The starting design is a nanobody that sits against a mostly helical patch of a DUF1311 domain-containing protein from Acinetobacter.

Target sequence: MEFEKILISKFGLGLLMIVMSNLSYAELVQKLSQTQYDQRLQQYTVQINETKKVLDDPSAKSDAATQKHAFCTRLKVYQQIADMSQANIKLGGANIMLMAANSFLERQKQSFTDSGMTEQVFCAASKVEH

Starting nanobody: QLQLVESGGGLVQAGGSMRLSCAASGSIAGYIMGWHRQAPGKQRELVAAISETSTYYDDSVKGRFTISRDNTKNTVYLQMNSLKVEDTAVYYCARHEVDGGTLKAYWGQGTQVTVSS

Predicted structure:
Amino acid sequence: MEFEKILISKFGLGLLMIVMSNLSYAELVQKLSQTQYDQRLQQYTVQINETKKVLDDPSAKSDAATQKHAFCTRLKVYQQIADMSQANIKLGGANIMLMAANSFLERQKQSFTDSGMTEQVFCAASKVEH
Amino acid sequence: QLQLVESGGGLVQAGGSMRLSCAASGSIAGYIMGWHRQAPGKQRELVAAISETSTYYDDSVKGRFTISRDNTKNTVYLQMNSLKVEDTAVYYCARHEVDGGTLKAYWGQGTQVTVSS
């Protein structure tokens, strides 16, 4: 019996739409206490703030690879905030954080559309398959 | 302002080969460079992309097209083999970058590729 199946199956929830909508892997839906949610949110906020030095400072002298890494990190972290907040929507602040994260993600989808690029291609290394 | 100039397009018979070049007026080092194409009546689509470490290919061209770069010449190439009529399009080179926290693209003017049967 595979350990991953045991961890995934123990909740008996009809909520595996989370797996279908956001996850390409066996990642679990996490239910958190208010304290755990706040601590996790603080950790994500620190990561976002670190990207500001690279992305939001007009005097920054970061090279293209550093800007790409910071941009892709920010995008990933906002997605993690959205996923965590959706899974814990009844906790204090979760609905506001979900709205904020989704607003950011929607604006970024437009920039991908306008550039003709996708997140998968821009933010992930792919190997040549010939 | 960055300029990208594509060249090497033209008429070729199906099954043939063609090599496109994209010469940049500035550095391409560290950027993701892309080849896109737009067929008549269709939306522009990403065909291939190259970073410093990896490449991407659309499924319709995998195994037939090869993207490469020469940072010392600020040039990106697209080698196209086993060409099909459905490869007929204007091919655009792009430099994809982050500016002010948003994703942007700088486009060349395009080169026509016509594949005849």

Residues are numbered sequentially along each chain, without an antibody scheme. The binder's CDR3 loop puts His96, Val98 and Leu103 on a hydrophobic surface formed by target Phe71, Phe112, Met117 and Phe122. CDR1 and CDR2 add contacts, and the framework leans on target Ser115, Gly116, Met117 and Val121. All structures and outcomes here are computed predictions, not laboratory measurements. Each candidate is made from the best design so far, called the reference, and compared with it.

The first candidate carries Gly30Val in CDR1 and Gly100Leu in CDR3. Gly30 grazes target Ala64 and Ala65, and Gly100 grazes Leu55. It is a poorer predicted binder, with no reliable placement on the target. One of these sites may need glycine's small size or flexibility.

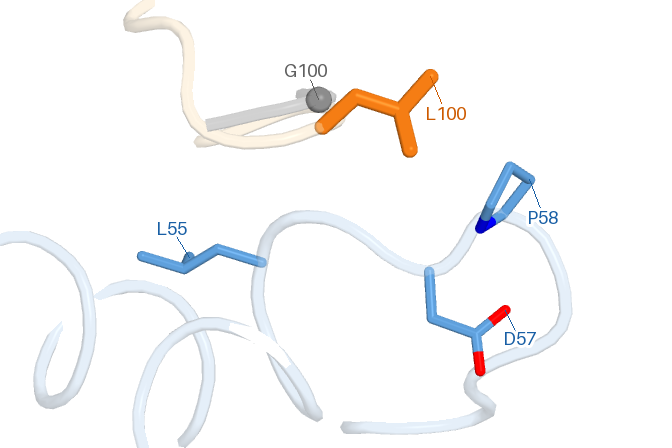
Gly100Leu beside target Leu55, Asp57 and Pro58, with the old side chain gray, the new one orange and target residues blue. Here and below, any dashes link polar atoms that lie close in one sampled model; the text counts only contacts that most of the models share.

Next, Ser54Leu changes a CDR2 residue resting on target Ser126, while Val98Tyr replaces the valine against Gln67, Phe71 and Phe122. The result is about as good a predicted binder, and the reference stays. The pose is different, however: Leu54 meets target Asn102, and Tyr98 hydrogen-bonds to Thr45 and lies against Ile48, Tyr78 and Met97. The ring may fit this other surface more easily than the valine's site.

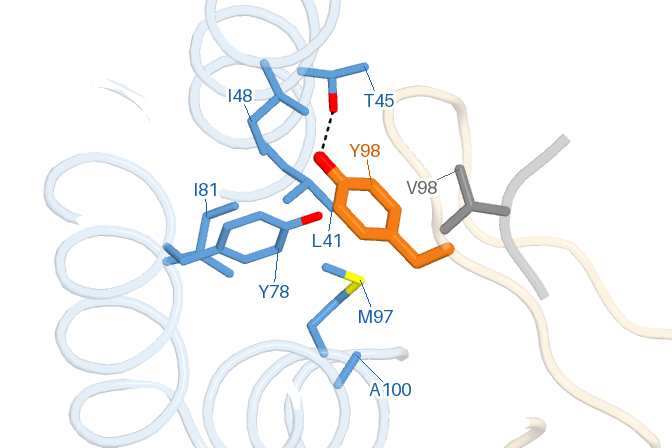
Val98Tyr near target Thr45, Ile48, Tyr78 and Met97, with the old binder laid onto the new pose.

Asp99Leu and Leu103Phe both alter CDR3. Asp99 has no lasting partner, whereas Leu103 nestles among target Phe71, Phe112, Ser115, Met117 and Phe122. This pair makes a poorer predicted binder whose position is uncertain. A rigid ring might fit badly here, or the loop might miss its aspartate.

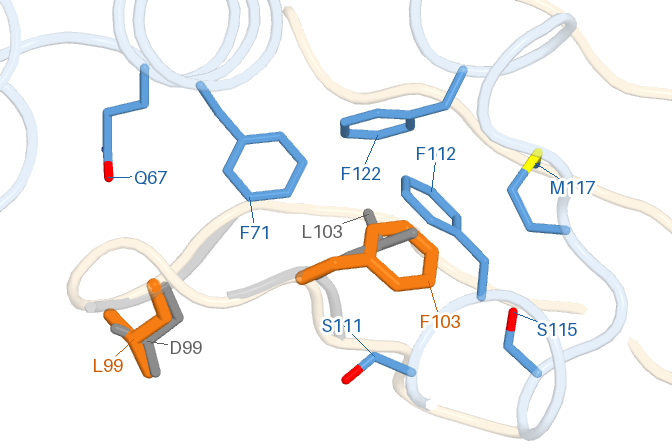
Leu103Phe and Asp99Leu with target Phe71, Phe112, Met117 and Phe122.

Val98Ile and Gly101Ala each add a single carbon. Val98 sits on target Gln67, Phe71 and Phe122, and Gly101 brushes Leu55, Phe71 and Gln108. The candidate is a poorer predicted binder and finds no convincing pose. The loop may have little spare room at one of these sites.

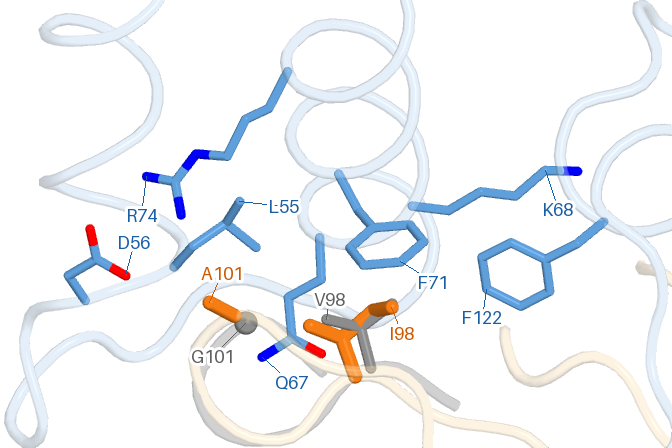
Val98Ile and Gly101Ala with target Leu55, Gln67, Phe71 and Phe122.

Gly101Leu replaces the same glycine, alongside Thr55Val at a CDR2 residue that just reaches target Ser126. Together they give a poorer predicted binder. Its placement is too uncertain for contacts to explain why.

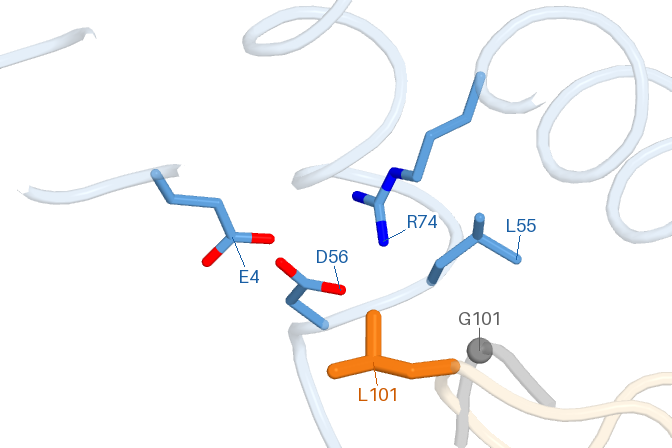
Gly101Leu near target Leu55, Asp56 and Arg74.

Glu52Gly removes a CDR2 side chain with no steady partner, and His96Trp enlarges a ring lying on target Met117 and Phe122. This is a far better predicted binder, and it becomes the reference. Trp96 keeps both contacts and adds a hydrogen bond to the backbone of target Ser115, while Gly52 stays unengaged. Binder His36 also gains a hydrogen bond to the backbone of target Gly116, and binder Ser51 one to target Lys68. Tryptophan plausibly suits this spot by combining a broad hydrophobic face with a hydrogen-bond donor, though losing the glutamate may help too.

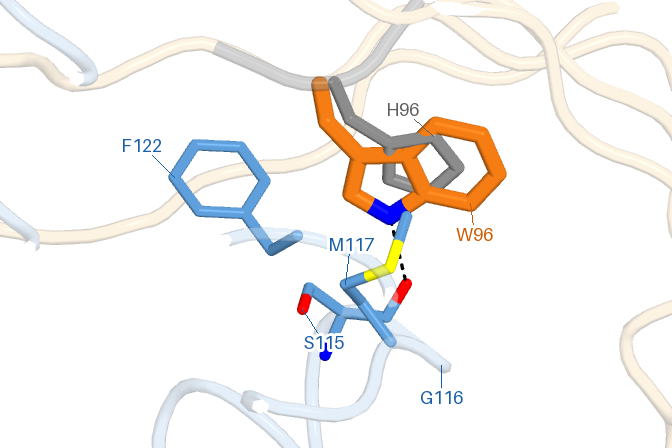
His96Trp with target Ser115, Gly116, Met117 and Phe122.

On this background come Ser54Thr and Thr102Arg. Ser54 now has no consistent contact, and Thr102 skims target Phe71 and Ser111. The outcome is a far poorer predicted binder with no dependable pose. Neither old residue does much at the interface, so the contacts leave the drop unexplained.

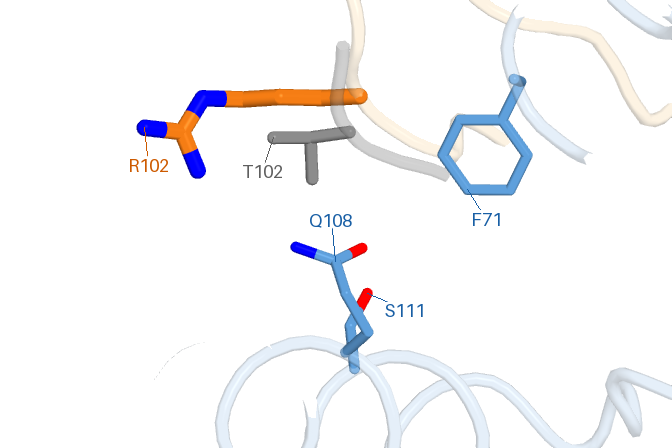
Thr102Arg near target Phe71, Gln108 and Ser111.

Gly52Met puts a side chain back at an unengaged position, while Val98Tyr again replaces the valine on target Gln67, Phe71 and Phe122. Against the current reference, this is a far poorer predicted binder. Met52 finds no stable partner, and the pose changes, with Tyr98 once more bonding to target Thr45 among Ile48, Tyr78 and Met97. Both relocated candidates share the tyrosine, which suggests that it drives the move.

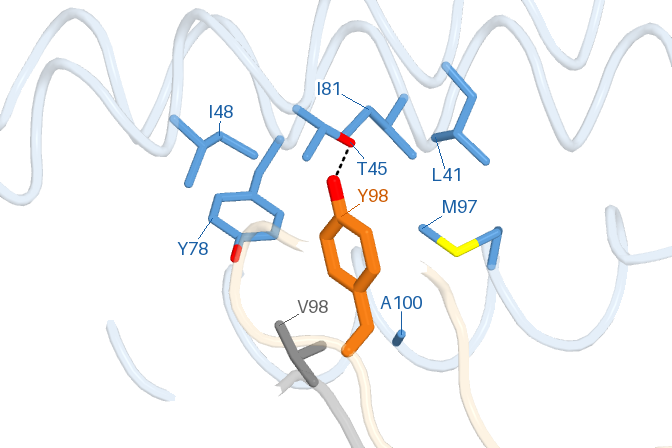
Val98Tyr among target Thr45, Ile48, Tyr78 and Met97, with the old binder superimposed on the new pose.

Gly101Trp and Thr102Leu add bulk where contact is light: Gly101 brushes target Leu55, Phe71, Arg74 and Gln108, and Thr102 brushes Phe71 and Ser111. A poorer predicted binder results. Trp101 lies against target Arg74 and Phe104 and bonds through its backbone to Gln108, while Leu102 makes only glancing contacts. Binder Leu103 loses its packing against target Phe71, so the new contacts may come at the expense of a central one.

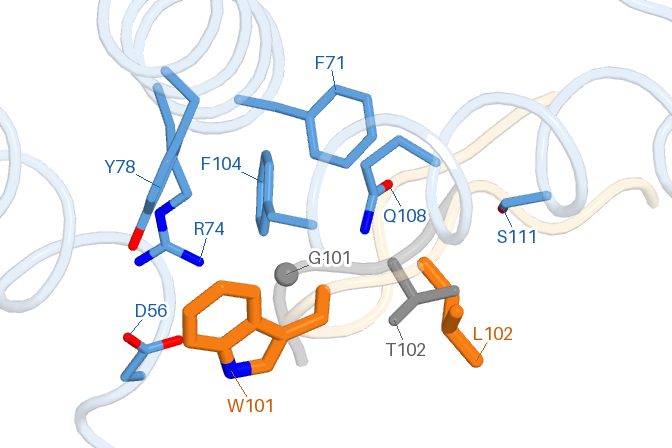
Gly101Trp and Thr102Leu with target Phe71, Arg74, Phe104 and Gln108.

Ile32Met changes a CDR1 residue on target Lys68 and Phe122, and Leu103Tyr changes the leucine amid Phe71, Phe112, Ser115, Met117 and Phe122. The candidate is a better predicted binder, and both mutations are carried forward. Met32 rests on target Met117 and Phe122. Tyr103 keeps the leucine's partners, adds Ser111 and hydrogen-bonds to Ser115. Binder Val98 now reaches target Lys68 and the Gly100 backbone bonds to target Gln67, although binder Ala105 eases off Ser115. Tyrosine seems well matched to an aromatic patch edged with serines, but the methionine may share the credit.

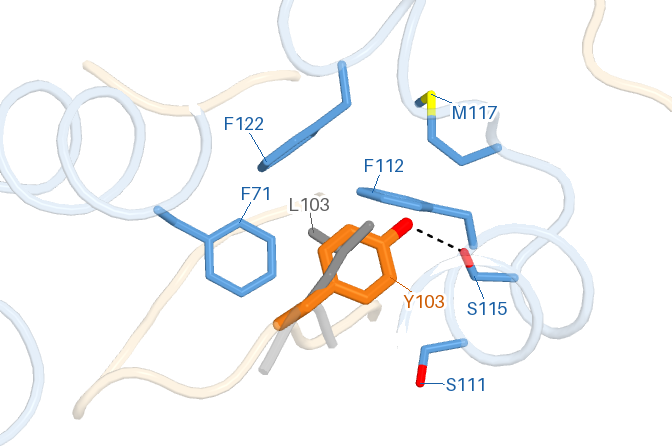
Leu103Tyr with target Phe71, Ser111, Phe112, Ser115 and Phe122.

In CDR2, Ser51Lys replaces the serine bonded to target Lys68, and Tyr56Leu replaces the ring on Val121. This makes a far poorer predicted binder that cannot be placed with confidence. Swapping a lysine's hydrogen-bond partner for another positive charge could cause repulsion, and the leucine may cover Val121 less well.

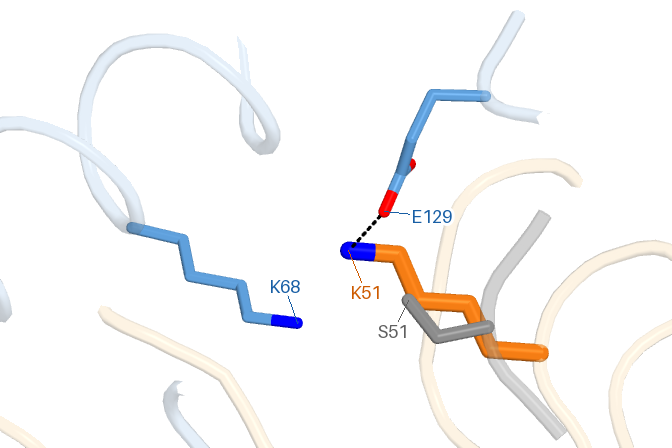
Ser51Lys near target Lys68 and Glu129.

Gly30Asp alters the glycine grazing target Ala64 and Ala65, while Tyr103Pro replaces the tyrosine that spans the hydrophobic patch and bonds to Ser115. The pair yields a far poorer predicted binder. Asp30 sits close to the like charge of target Asp63. Pro103 still meets the phenylalanines but loses Ser115 and Met117, and the binder's links from Val98 to Lys68 and from Gly100 to Gln67 disappear. Repulsion and a constrained loop are both plausible causes.

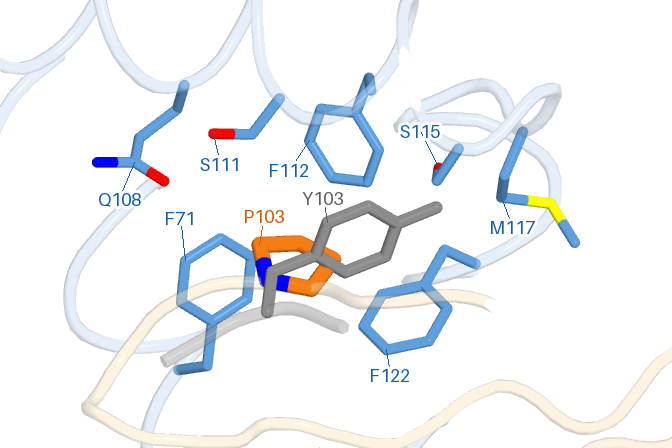
Tyr103Pro with target Phe71, Phe112, Ser115, Met117 and Phe122.

Tyr103Met changes that same tyrosine, together with Gly101Val at a glycine now joined to target Leu55 by a backbone hydrogen bond. As a predicted binder it is roughly level with the reference, which is kept. Met103 lies against target Ser111, Phe112, Ser115 and Phe122, with a backbone bond to Ser111, and the Val101 backbone bonds to Gln108. Binder Trp96 and Ala105 settle onto target Ser115. These gains may offset the loss of the tyrosine's hydrogen bond and of the links from Val98 to Lys68 and Gly100 to Gln67.

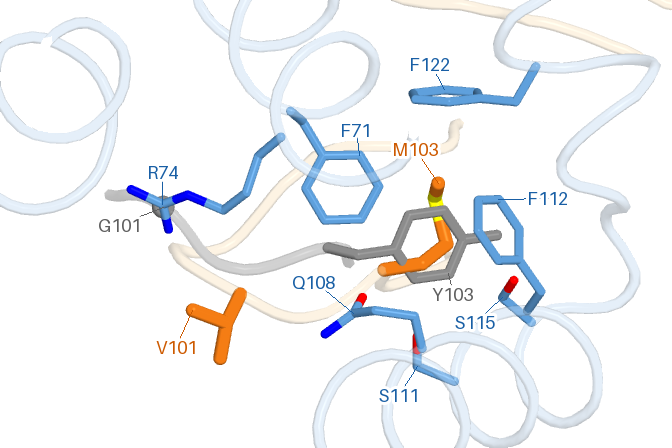
Tyr103Met and Gly101Val with target Gln108, Ser111, Phe112, Ser115 and Phe122.

Ser54Ile replaces an unengaged serine, and Gly101Met replaces the glycine bonded to target Leu55. Here the result is a far poorer predicted binder. Ile54 reaches target Ala125 and Met101 reaches Phe104, but the Leu55 bond goes, as does binder Val98's contact with target Lys68. The added hydrophobic contacts may disturb how CDR3 sits.

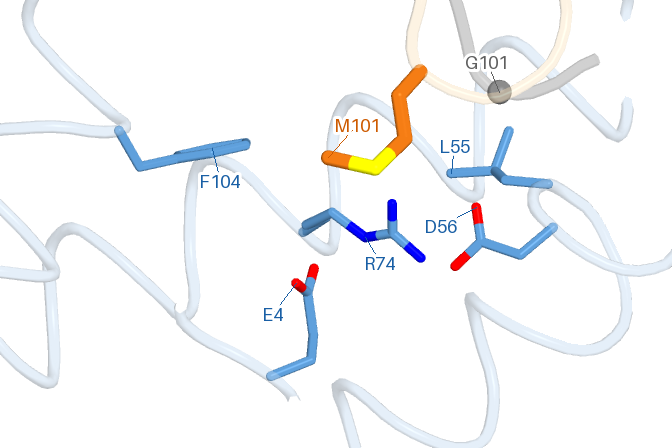
Gly101Met near target Leu55, Arg74 and Phe104.

Thr102Arg returns, this time with Ala105Gly. Thr102 has no regular partner in this reference, and Ala105 only skims target Ser115. The candidate is a better predicted binder and takes over as the reference. Arg102 remains unengaged and Gly105 still skims Ser115, so the contact changes lie elsewhere. Framework Arg44 bonds to the backbone of target Asp114 and rests on Gly116, and the binder's Gly101 backbone bonds to target Gln67, while the hydrogen bonds from binder His36 and Ser51 are lost. The benefit may come from a subtle reseating, which cannot be assigned to either mutation alone.

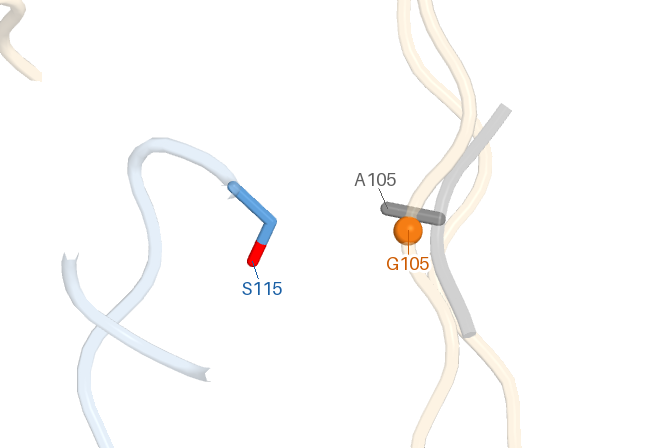
Ala105Gly beside target Ser115.

Tyr31Trp enlarges a ring in faint contact with target Ala64, and Gly100Asn changes a glycine whose backbone bonds to Gln67. What emerges is a far poorer predicted binder without a trustworthy pose. The loop may rely on glycine at position 100, though the larger CDR1 ring could also interfere.

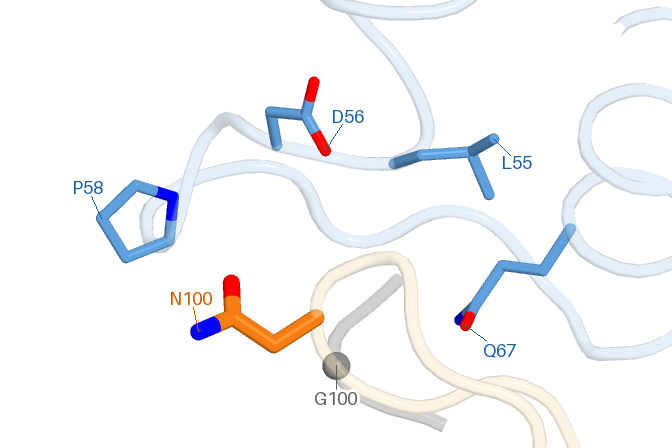
Gly100Asn near target Leu55, Asp56, Pro58 and Gln67.

Glu97Arg reverses a charge at the fringe of target Phe122, while Gly100Glu replaces the same glycine bonded to Gln67. This too is a far poorer predicted binder. Arg97 still grazes Phe122 and Glu100 keeps the backbone bond, so the contacts do not account for the loss.

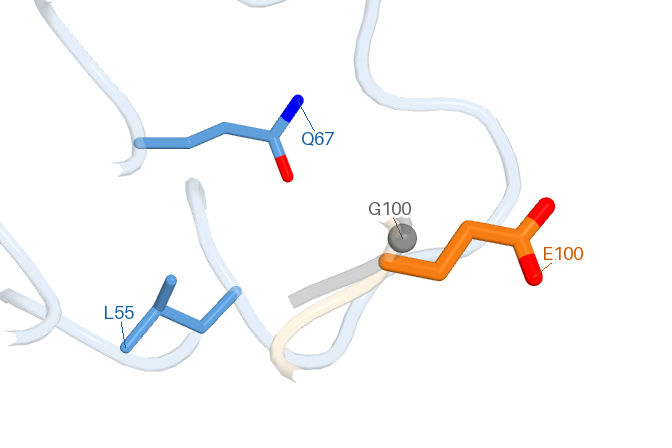
Gly100Glu with target Leu55 and Gln67.

Tyr103Ala trims the ring lying on the target's phenylalanines and bonded to Ser115, and Gly105Val enlarges the glycine skimming that serine. The combination is a poorer predicted binder. Ala103 retains only Phe71 and Phe112, and Val105 has no steady contact. The pose shifts: binder Arg44 lets go, His36 moves from target Gly116 to Ser115, and Ser51 regains its bond to target Lys68. Alanine probably leaves the patch underfilled, although the valine may contribute to the shift.

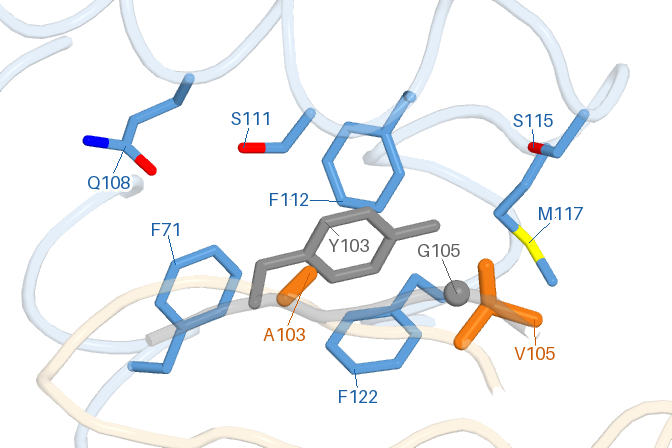
Tyr103Ala and Gly105Val with target Phe71, Phe112, Ser115 and Phe122.

The best design overall carries Ile32Met, Glu52Gly, His96Trp, Thr102Arg, Leu103Tyr and Ala105Gly. It is a far better predicted binder than the starting nanobody, and its interface is modelled with confidence.

Final nanobody: QLQLVESGGGLVQAGGSMRLSCAASGSIAGYMMGWHRQAPGKQRELVAAISGTSTYYDDSVKGRFTISRDNTKNTVYLQMNSLKVEDTAVYYCARWEVDGGRYKGYWGQGTQVTVSS

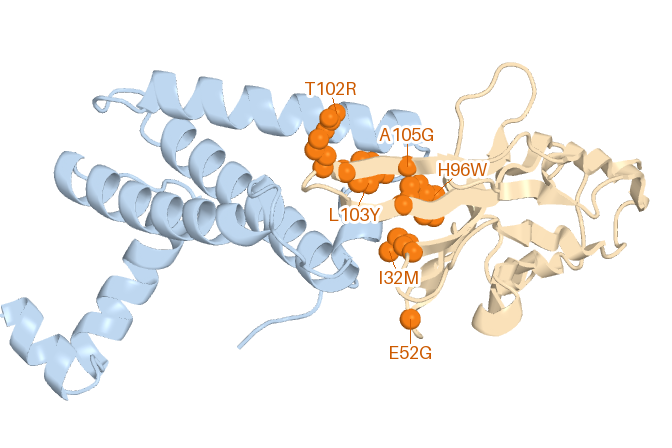
The final complex, with the target pale blue, the binder pale orange and side chains that differ from the start as orange spheres.

The predictions favor a binder that covers the target's hydrophobic patch and hydrogen-bonds to its polar rim. Binder positions 96, 98 and 103 form the core. Tryptophan at 96 covers target Met117 and Phe122 while bonding to the Ser115 backbone. A compact valine at 98 fits against Gln67, Lys68, Phe71 and Phe122. Tyrosine at 103 spans the phenylalanines and bonds to Ser115, though methionine does about as well when paired with valine at 101. Around this core, the binder's Gly100 and Gly101 offer backbone bonds to target Gln67, Met32 adds cover on target Phe122, and His36, Arg44, Leu46, Tyr56 and Trp107 hold the target stretch from Asp114 to Val121.

Because the mutations come in pairs, lessons about single positions remain inferences. With that caution, the predictions disfavor replacing binder Gly100, putting large side chains at 101, enlarging Val98, or using alanine or proline at 103. They also argue against placing like charges beside target Asp63 or Lys68, and against gaining hydrophobic contacts at the edge of the site while loosening those at its center.